The target is a metal ABC transporter ATP-binding protein from Chloroflexota.

Target sequence: MEPTVTADHSLEHGHGPHGPAGHADPSHQHDDASADEGGHVPARARIAPGRAPGPLALEVTGLWAGYPGRPPAIEDVSFVVPEGEMVGLVGPNGAGKSTLFKSILGMLRPLRGDVRVFGRRVSETRRDIAYTPQAEEVDWDFPVSVMDVVLMGRWNGLRLFRRWSRRDRELAHEALDRVQMADLSGRQVGELSGGQRRRVLIARSIAREARLLLLDEPFAGLDASVEHDLLRILDDLTHDGCSILLATHDLSCVATACDGACCLNRRVQGYGAPSDVLTEEVLSRTFDRHLIAVGDGAVVFEGSNTAHRHGMDHGAN

Starting minibinder sequence: MKKKIKKVDFNFKIGGYDFKLTAEIDPDDEIYNKEKIIEKMAKKYKEQNGDEDAEIFHKALKLMLLY

Predicted complex (target, then binder):
């Protein structure tokens, strides 16, 4: 008996107008010319309410997923990533972010629901997706060069044994240029800084020619200047049409650099524009903690002395 | 269409290593069960080539297939 994908079959009809009136204009929502203003990552404009939805890189609908013999790790998860946009996936460790990524990658079969990548089933689009794990998951004690790791993005599955072509090497070198690592292409990966390691993993994704990037805590353990540089690289990728789902617990990154936010703790606690979603109520449910406002739109966890400052004007207009 | 176990001759050079392996792969696992393929190939490599460099081969497989 074949495994059954109970996908889909929208039997609904009776909709009138058929025109997808959607258009997205991502070019108006990027400000790369002012990226050097004191090291600040430019704020992104939210797609205005009432715009017709543009084409989607990722559509997750009613997704339930988990491992056999355990309760589902995620339940009834729905959200989208429009083409050319970056959506922040916010939540604590154990919220189900990795289970969600594995479902998008086709590495876990959904218990319910559906995942579409560029309008197609995951099994048809896996080559369009690249996954960058947390840096701690990669063993960097590995006697290979930067170029070797980036070339691994060109691996074309097990269908046919393959050696790296001239084109593969050209794409890998171009990818290293995009992340400002070309002059280190011969460097051993064990000698890299944490920020350089993240750049190499991003370059591997570029060399793969992926259209959807799944990034798992790419800034964890990095200082603010390194994070800012990586965000510039990601922003440039979205300007070139790449779509990004970025898992992080860094609220300031999501508020300032992402086009959308999805707050996850087993279920979606909020999804939409970051200013609409990164609220005291949604964040308290997401992190299972009390959050308090401390003025100037900053919030902290109860008992913390650290505030995240994003200049959100709470209660204004 | 009937799915068949396919035989793959893996010959891959990286970091001064020349990894050679012949393995039998279920095509369905290639898409859906990459961790299973990685473990099978790492085990088969160790059987064919001994323990030397098996860990390096395993790390390379993860970067090529899993991540």
């Amino acid at each position: 008996m074949e495994p059954t994908v109970t996908a889909d079959h929208s039997l609904e009809h009776g909709h009138g107008p058929h025109g997808p009136a959607g258009h997205a204009d991502p070019s108006h929502q990027h400000d790369d010319a002012s990226a050097d203003e004191g090291g600040h990552v430019p704020a992104r404009a939210r797609i205005a309410p009432g715009r017709a939805p543009g084409p989607l890189a990722l559509e997750v609908t009613g997704l339930w997923a988990g491992y056999p013999g355990r309760p589902p790790a995620i339940e009834d998860v729905s959200f989208v990533v429009p083409e050319g946009e970056m959506v922040g996936l916010v939540g604590p460790n154990g919220a189900g972010k990795s289970t969600l990524f594995k479902s998008i990658l086709g590495m876990l079969r959904p218990l319910r629901g559906d995942v579409r990548v560029f309008g197609r089933r995951v099994s048809e689009t896996r080559r369009d997706i690249a996954y960058t794990p947390q840096a701690e998951e990669v063993d960097w004690d590995f006697p290979v060069s930067v170029m070797d790791v980036v070339l691994m993005g060109r691996w074309n599955g097990l269908r046919l044994f393959r050696r790296w072509s001239r084109r593969d090497r050209e794409l890998a070198h171009e990818a290293l240029d995009r992340v400002q690592m070309a002059d280190l292409s011969g460097r051993q990966v064990g000698e890299l800084s944490g920020g350089q390691r993240r750049r190499v993993l991003i370059a591997r994704s570029i060399a793969r020619e992926a259209r959807l990037l799944l990034l798992d805590e790419p800034f964890a353990g990095l200082d603010a200047s390194v994070e800012h540089d990586l965000l510039r690289i990601l922003d440039d990728l979205t300007h070139d049409g790449c779509s990004i789902l970025l898992a992080t617990h860094d609220l300031s990154c999501v508020a300032t650099a992402c086009d959308g936010a999805c707050c996850l703790n087993r279920r979606v606690q909020g999804y939409g524009a970051p200013s609409d979603v990164l609220t005291e109520e949604v964040l308290s449910r997401t992190f299972d903690r009390h959050l308090i406002a401390v003025g100037d739109g900053a919030v902290v966890f109860e008992g913390s002395n650290t505030a995240h400052r994003h200049g959100m004007d709470h209660g204004a207009n | 269409m009937k799915k068949k176990i396919k035989k793959v001759d893996f010959n891959f050079k990286i970091g001064g290593y020349d990894f050679k392996l012949t393995a039998e792969i279920d095509p369905d696992d290639e898409i859906y069960n990459k961790e299973k393929i990685i473990e099978k190939m790492a085990k088969k490599y160790k059987e064919q080539n001994g323990d030397e460099d098996a860990e390096i081969f395993h790390k390379a497989l993860k970067l090529m297939l899993l991540y």

Every structure and every effect on binding here is computed rather than measured, resting on a prediction model's assessment of the interface.

## Step 1: The first strand and second helix

What does N11D+F12Y+E35M+I37L do to the starting design? Binder N11 rests on target F161, binder F12 grazes target W155, and binder E35 lies against target M107. Binder I37 has no steady partner.

The set is predicted to impair binding severely, and the starting design stays. The variant cannot be placed reliably on the target, so there are no contacts to show which edit is responsible.

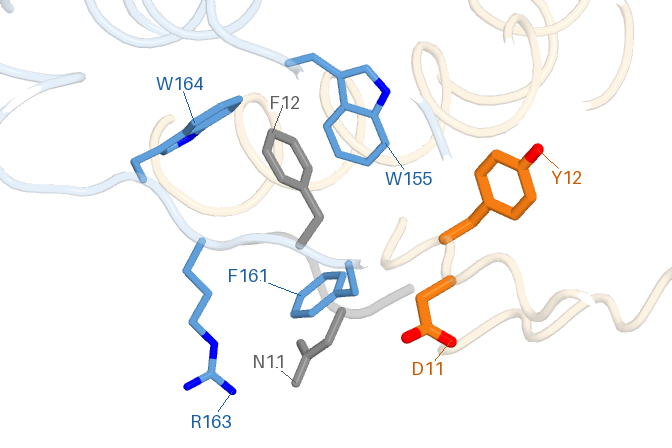
N11D+F12Y is overlaid on the earlier pose near target W155, F161, R163 and W164, with old side chains gray, new ones orange and target residues blue. Only one of the repeated predictions is pictured each time, with dashes for its possible hydrogen bonds; a bond that most other predictions lack is treated as absent in the text.

## Step 2: Three leucines and position 11

How does N11H+L63A+L65H+L66V fare? Besides N11, it changes three residues of the binder's third helix. L63 presses on target F142 and M152 and makes a backbone hydrogen bond to target R204. L65 meets target W155 and L158, and L66 meets target M107.

This variant comes out far behind in the prediction and is dropped. No dependable arrangement of the complex emerges. Making three leucines smaller or more polar probably strips away hydrophobic packing, though the edits cannot be judged separately.

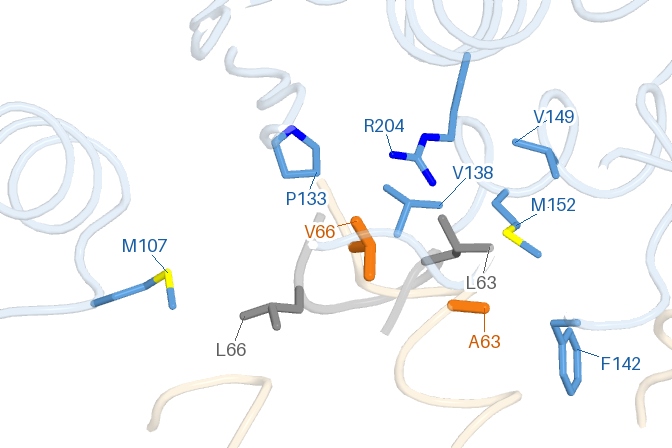
Binder edits L63A+L66V are shown with target M107, F142, M152 and R204.

## Step 3: Positions 11, 12 and 63

What about N11E+F12L+L63M? In the starting design, binder N11 touches target F161, binder F12 brushes target W155, and binder L63 sits against target F142 and M152.

Together the edits are predicted to improve binding, giving a new best design so far. Binder E11 still meets target F161, while binder L12 lightly touches target W164. Binder M63 keeps the leucine's contacts and adds packing against target R204. The longer, flexible methionine may fit this patch better, but the credit belongs to the set.

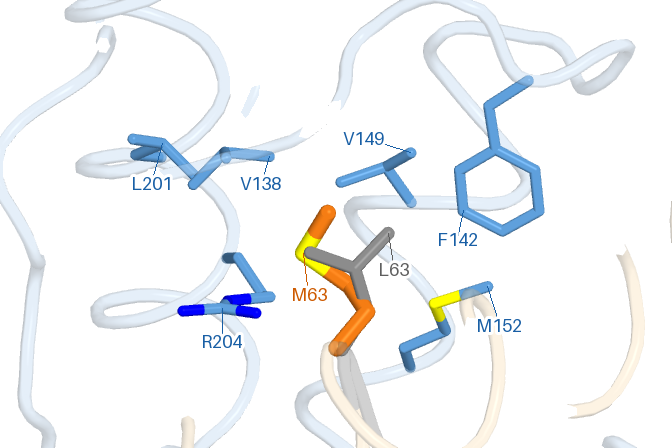
Binder edit L63M is shown among target F142, V149, M152 and R204.

## Step 4: Glutamine at position 31

What happens with I31Q alone? I31, in the binder's first helix, makes only glancing contact with target G106 and S123.

The edit comes out ahead in the prediction and is carried forward. Q31 itself only skims target G106 and M107. Nearby, however, binder D28 gains a salt bridge to target R109 and binder Y32 settles on target M107, while binder I37 loses its packing on target L158. A polar side chain probably suits this lightly buried spot and lets the helix sit better along the target loop.

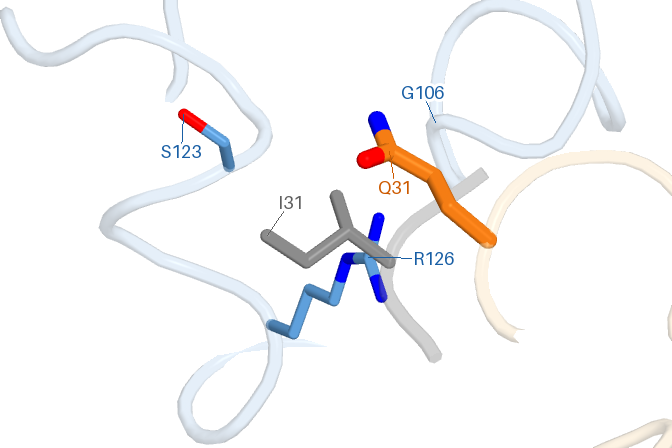
Binder edit I31Q is shown near target G106, S123 and R126.

## Step 5: Lysine at position 67

How does Y67K affect the interface? Y67, the binder's C-terminal residue, rests against target P133.

The prediction puts this variant far behind the best design so far, so tyrosine stays. The binder no longer has a well-defined position on the target. Aromatic rings stack well on proline, and a flexible, charged lysine probably cannot replace that flat surface.

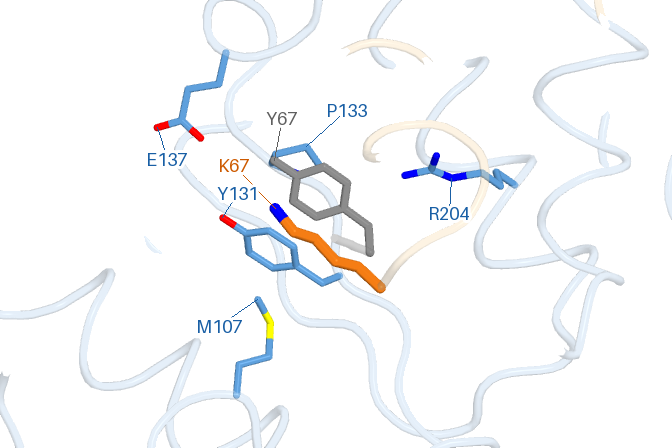
Binder edit Y67K is shown with target Y131, P133, E137 and R204.

## Step 6: Tryptophan at position 31

What does Q31W do? Binder Q31 is in faint contact with target G106 and M107.

It is predicted to impair binding, and glutamine is retained. Binder W31 leans on target R126, and binder Y17 and I37 pick up target P143 and L158, respectively. But binder D28 loses its salt bridge to target R109, and binder F10 and Y67 lose their packing on target L158 and P133. The bulky ring seems to gain its contact by disturbing others.

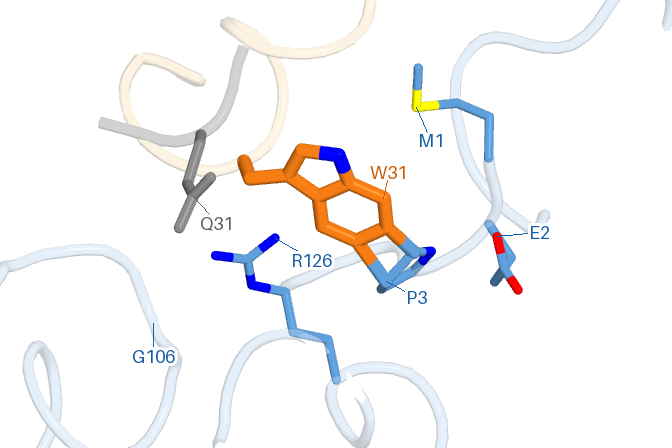
Binder edit Q31W is shown near target G106, R126 and the target's N-terminal residues.

## Step 7: Two hydrophobic swaps

Where does I37V+M64L leave the design? Binder I37 just reaches target L158, and binder M64 lies on target M152 and W155.

The pair comes out ahead in the prediction and joins the best design so far. Both new residues keep the same partners, while binder V8 loses its packing on target R159. The contacts do not explain the gain. Leucine may fill the same space with less flexibility to give up, but neither edit is tested alone.

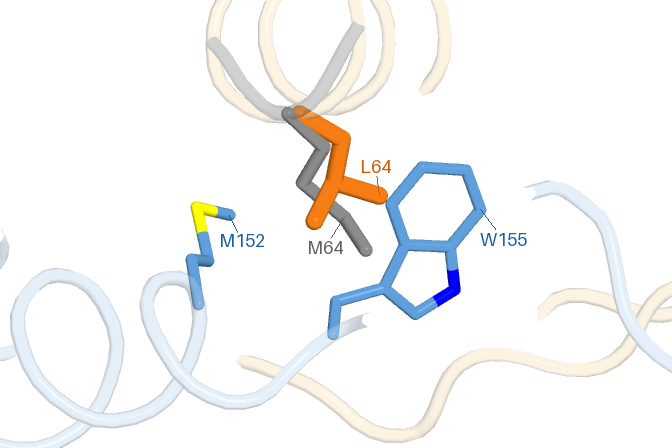
Binder edit M64L is shown against target M152 and W155.

## Step 8: Positions 14 and 59

What follows from I14D+K59Q? Binder I14 nestles against target V144, D148 and M152. Binder K59 lies along target D139 and F142, forming a salt bridge with the former and a hydrogen bond to the backbone of target D141.

These edits are predicted to impair binding greatly and are discarded. With no trustworthy placement of the binder, the reason can only be inferred. I14D would put a negative charge on a largely hydrophobic patch beside target D148, and K59Q would remove a charge pair. Either could be costly.

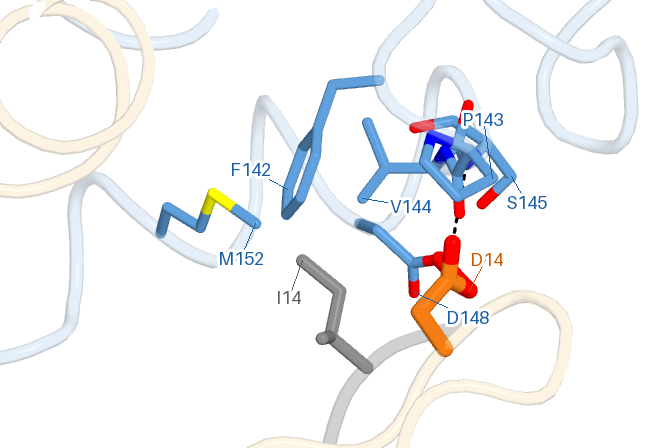
Binder edit I14D is shown with target F142, V144, D148 and M152.

## Step 9: Four scattered positions

How does D9N+E30A+K34R+Y67F compare? Binder D9 skims target R159, L160 and F161, while binder E30 and K34 rest on target L158 and M107, respectively. Binder Y67 touches target P133 and V138 and hydrogen-bonds to the backbone of target E137.

Predicted binding is about unchanged, and none of the edits is adopted. Binder F67 loses that hydrogen bond but contacts target Y131, P133, E137 and V138, which suggests the ring matters more than the hydroxyl. Binder N9 keeps the same light contacts, A30 only grazes target L158, and R34 stays on target M107 but nears the like charge of target R126. Gains and losses may cancel.

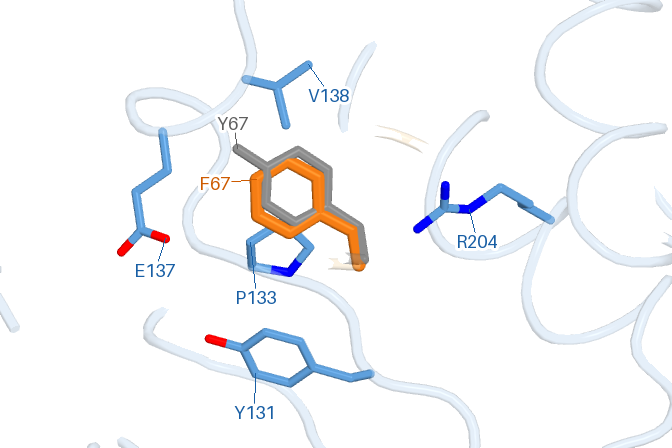
Binder edit Y67F is shown with target Y131, P133, E137, V138 and R204.

## Step 10: Two valines in the third helix

What is the effect of A60V+L66V? Binder A60 sits against target F142, and binder L66 has only a slight touch on target Y131.

The variant falls far behind in the prediction and is set aside. Its placement is too uncertain for contacts to explain why. L66V also appears in step 2, which casts some suspicion on it. Valine favors helices less than leucine does and might loosen this helix's end.

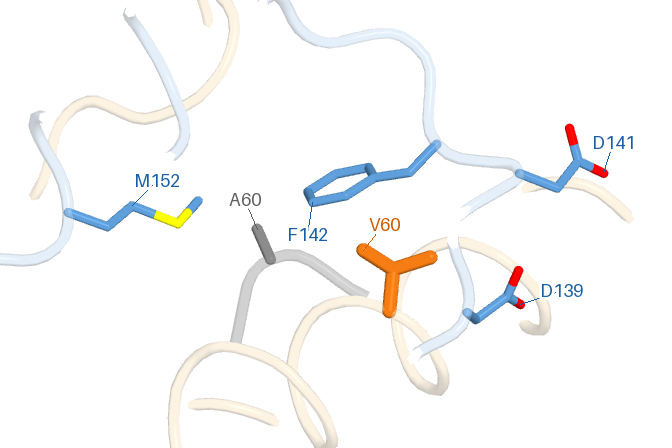
Binder edit A60V is overlaid on the earlier pose near target D139, D141, F142 and M152.

## Step 11: A charge reversal

Does K13E change the picture? K13, on the binder's first strand, brushes target W164.

The variant comes out about level in the prediction, so the best design so far keeps K13. Binder E13 forms a salt bridge with target R163 and a backbone hydrogen bond to target W164. These bonds may do little more than repay the cost of displacing water.

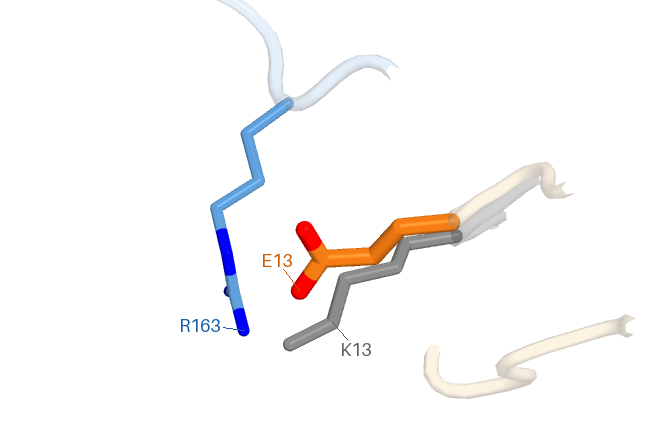
Binder edit K13E is shown beside target R163.

## Step 12: Three glutamates and a valine

What comes of K6E+K13E+D28E+A60V? Binder K6 has no regular partner, binder K13 and D28 lightly touch target W164 and R109, respectively, and binder A60 meets target F142.

The combination is predicted to improve binding, and all four edits are kept. Binder E6, E13 and E28 form salt bridges with target R159, R163 and R109, in that order. Binder V60 reaches target M152 as well as F142. Binder L12 and I14 gain packing on target W164, though I14 gives up target V144.

Better charge matching and fuller packing may both contribute, although K13E alone made no clear difference. Valine is evidently tolerated at position 60 here, which points further toward L66V as the trouble in step 10.

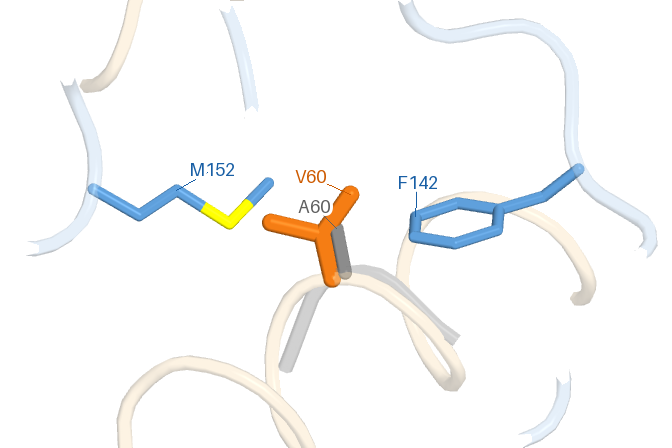
Binder edit A60V is shown against target F142 and M152.

## Step 13: Positions 17 and 37

How does the design respond to Y17V+V37I? Y17, on the binder's second strand, rests on target P143, and binder V37 grazes target L158.

In the prediction it lands far behind the best design so far, and neither edit is kept. The binder shifts on the target. Its V17 has no steady contact, its K34, I37 and I38 move onto target W155, and its E6 loses the salt bridge to target R159. Earlier best designs carried I37, so losing the ring against proline is the likelier cause, though it is not isolated.

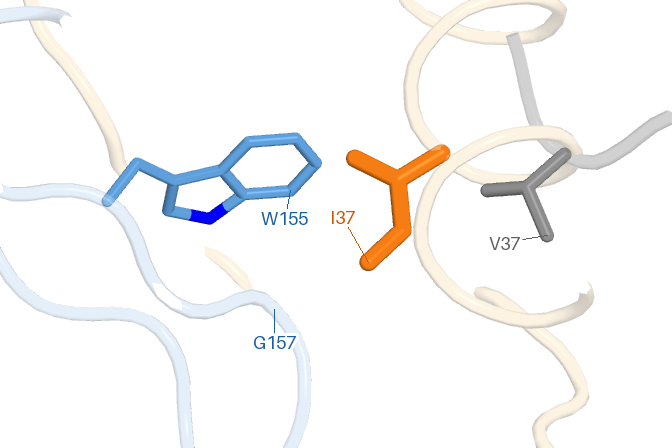
V37I is shown near target W155 and G157, with the old binder laid onto the new pose.

## Step 14: Positions 14 and 63

What does I14Y+M63D bring? Binder I14 contacts target D148, M152 and W164. Binder M63 also lies on target M152, and its backbone hydrogen-bonds to target R204.

The pair is predicted to impair binding sharply and is not carried forward. Binder D63 forms a salt bridge with target R204 but leaves M152, while binder Y14 spreads over target F142, V144, D148 and M152. Binder G15 and K59 lose their hydrogen bonds to target D148 and D141. A charge probably suits this hydrophobic patch poorly, and the larger ring may displace its neighbors.

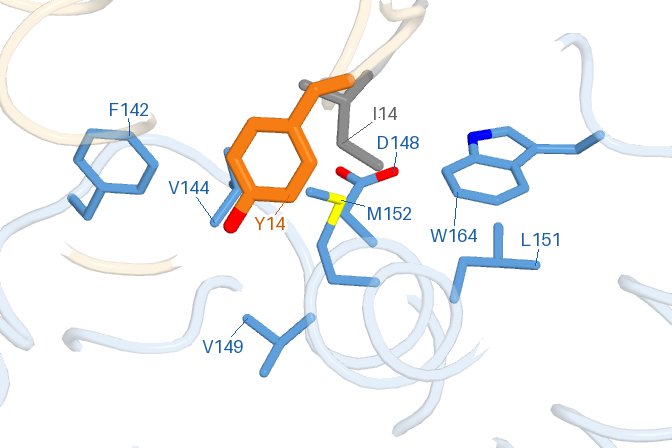
Binder edit I14Y is shown among target F142, V144, D148, M152 and W164.

## Step 15: Around the first helix and the C-terminus

How does I25V+E30A+Y32D+Y67H turn out? Binder I25 has no consistent contact, while binder E30 touches target L158 and pairs with target R159. Binder Y32 covers target M107, L108 and R109. Binder Y67 meets target P133, V138 and the backbone of E137.

This set comes out far behind in the prediction and is dropped. Binder V25 gains target L158, but A30 loses its salt bridge and D32 only skims target G106 and M107. Binder E28 parts from target R109, and binder H67 keeps its packing without the bond to target E137. Step 9 tolerated both E30A and the loss of that bond, so Y32D is a plausible cause, though the others may contribute.

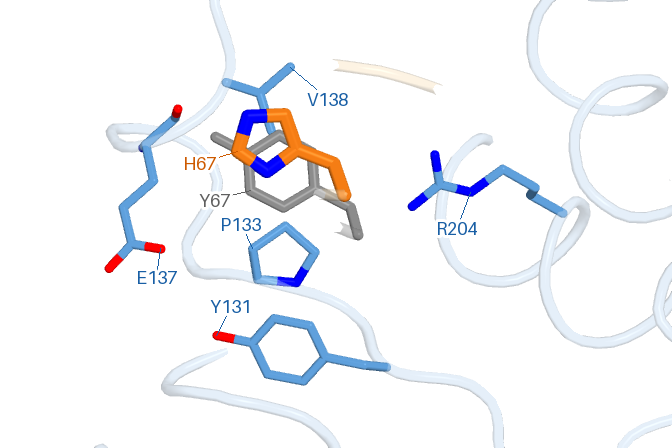
Binder edit Y67H is shown with target Y131, P133, E137, V138 and R204.

## What this target wants

The best design overall comes from step 12 and is far ahead of the start in predicted binding. It carries K6E+N11E+F12L+K13E+D28E+I31Q+I37V+A60V+L63M+M64L.

Final sequence: MKKKIEKVDFELEIGGYDFKLTAEIDPEDEQYNKEKVIEKMAKKYKEQNGDEDAEIFHKVLKMLLLY

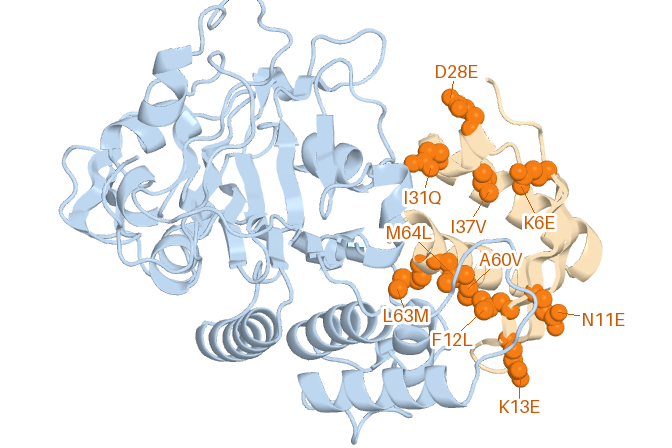
The whole final complex shows the target in pale blue and the binder in pale orange, with side chains that differ from the start as orange spheres.

The predictions favor a hydrophobic center, with binder F10, I14, V60, M63, L64 and L65 covering target F142, M152, W155 and L158. Around it they favor aromatic rings on the target's loops: binder Y17 on target P143, Y32 on target M107 to R109, and Y67 on target P133, where phenylalanine also appears acceptable.

At the rim they favor complementary charge. Binder E6 and E30 pair with target R159, binder E11, E13 and D18 with target R163, binder E28 with target R109, and binder K59 with target D139. At binder position 31, glutamine, which ends up hydrogen-bonded to the backbone of target G106, is preferred over isoleucine or tryptophan.

The predictions argue directly against lysine at binder position 67. From combined edits only, they also disfavor aspartate at 14, 32 or 63, valine at 17 or 66, and trimming the third helix's hydrophobic face. An added salt bridge does not by itself ensure better predicted binding, and the favored designs gain theirs while keeping the hydrophobic center covered.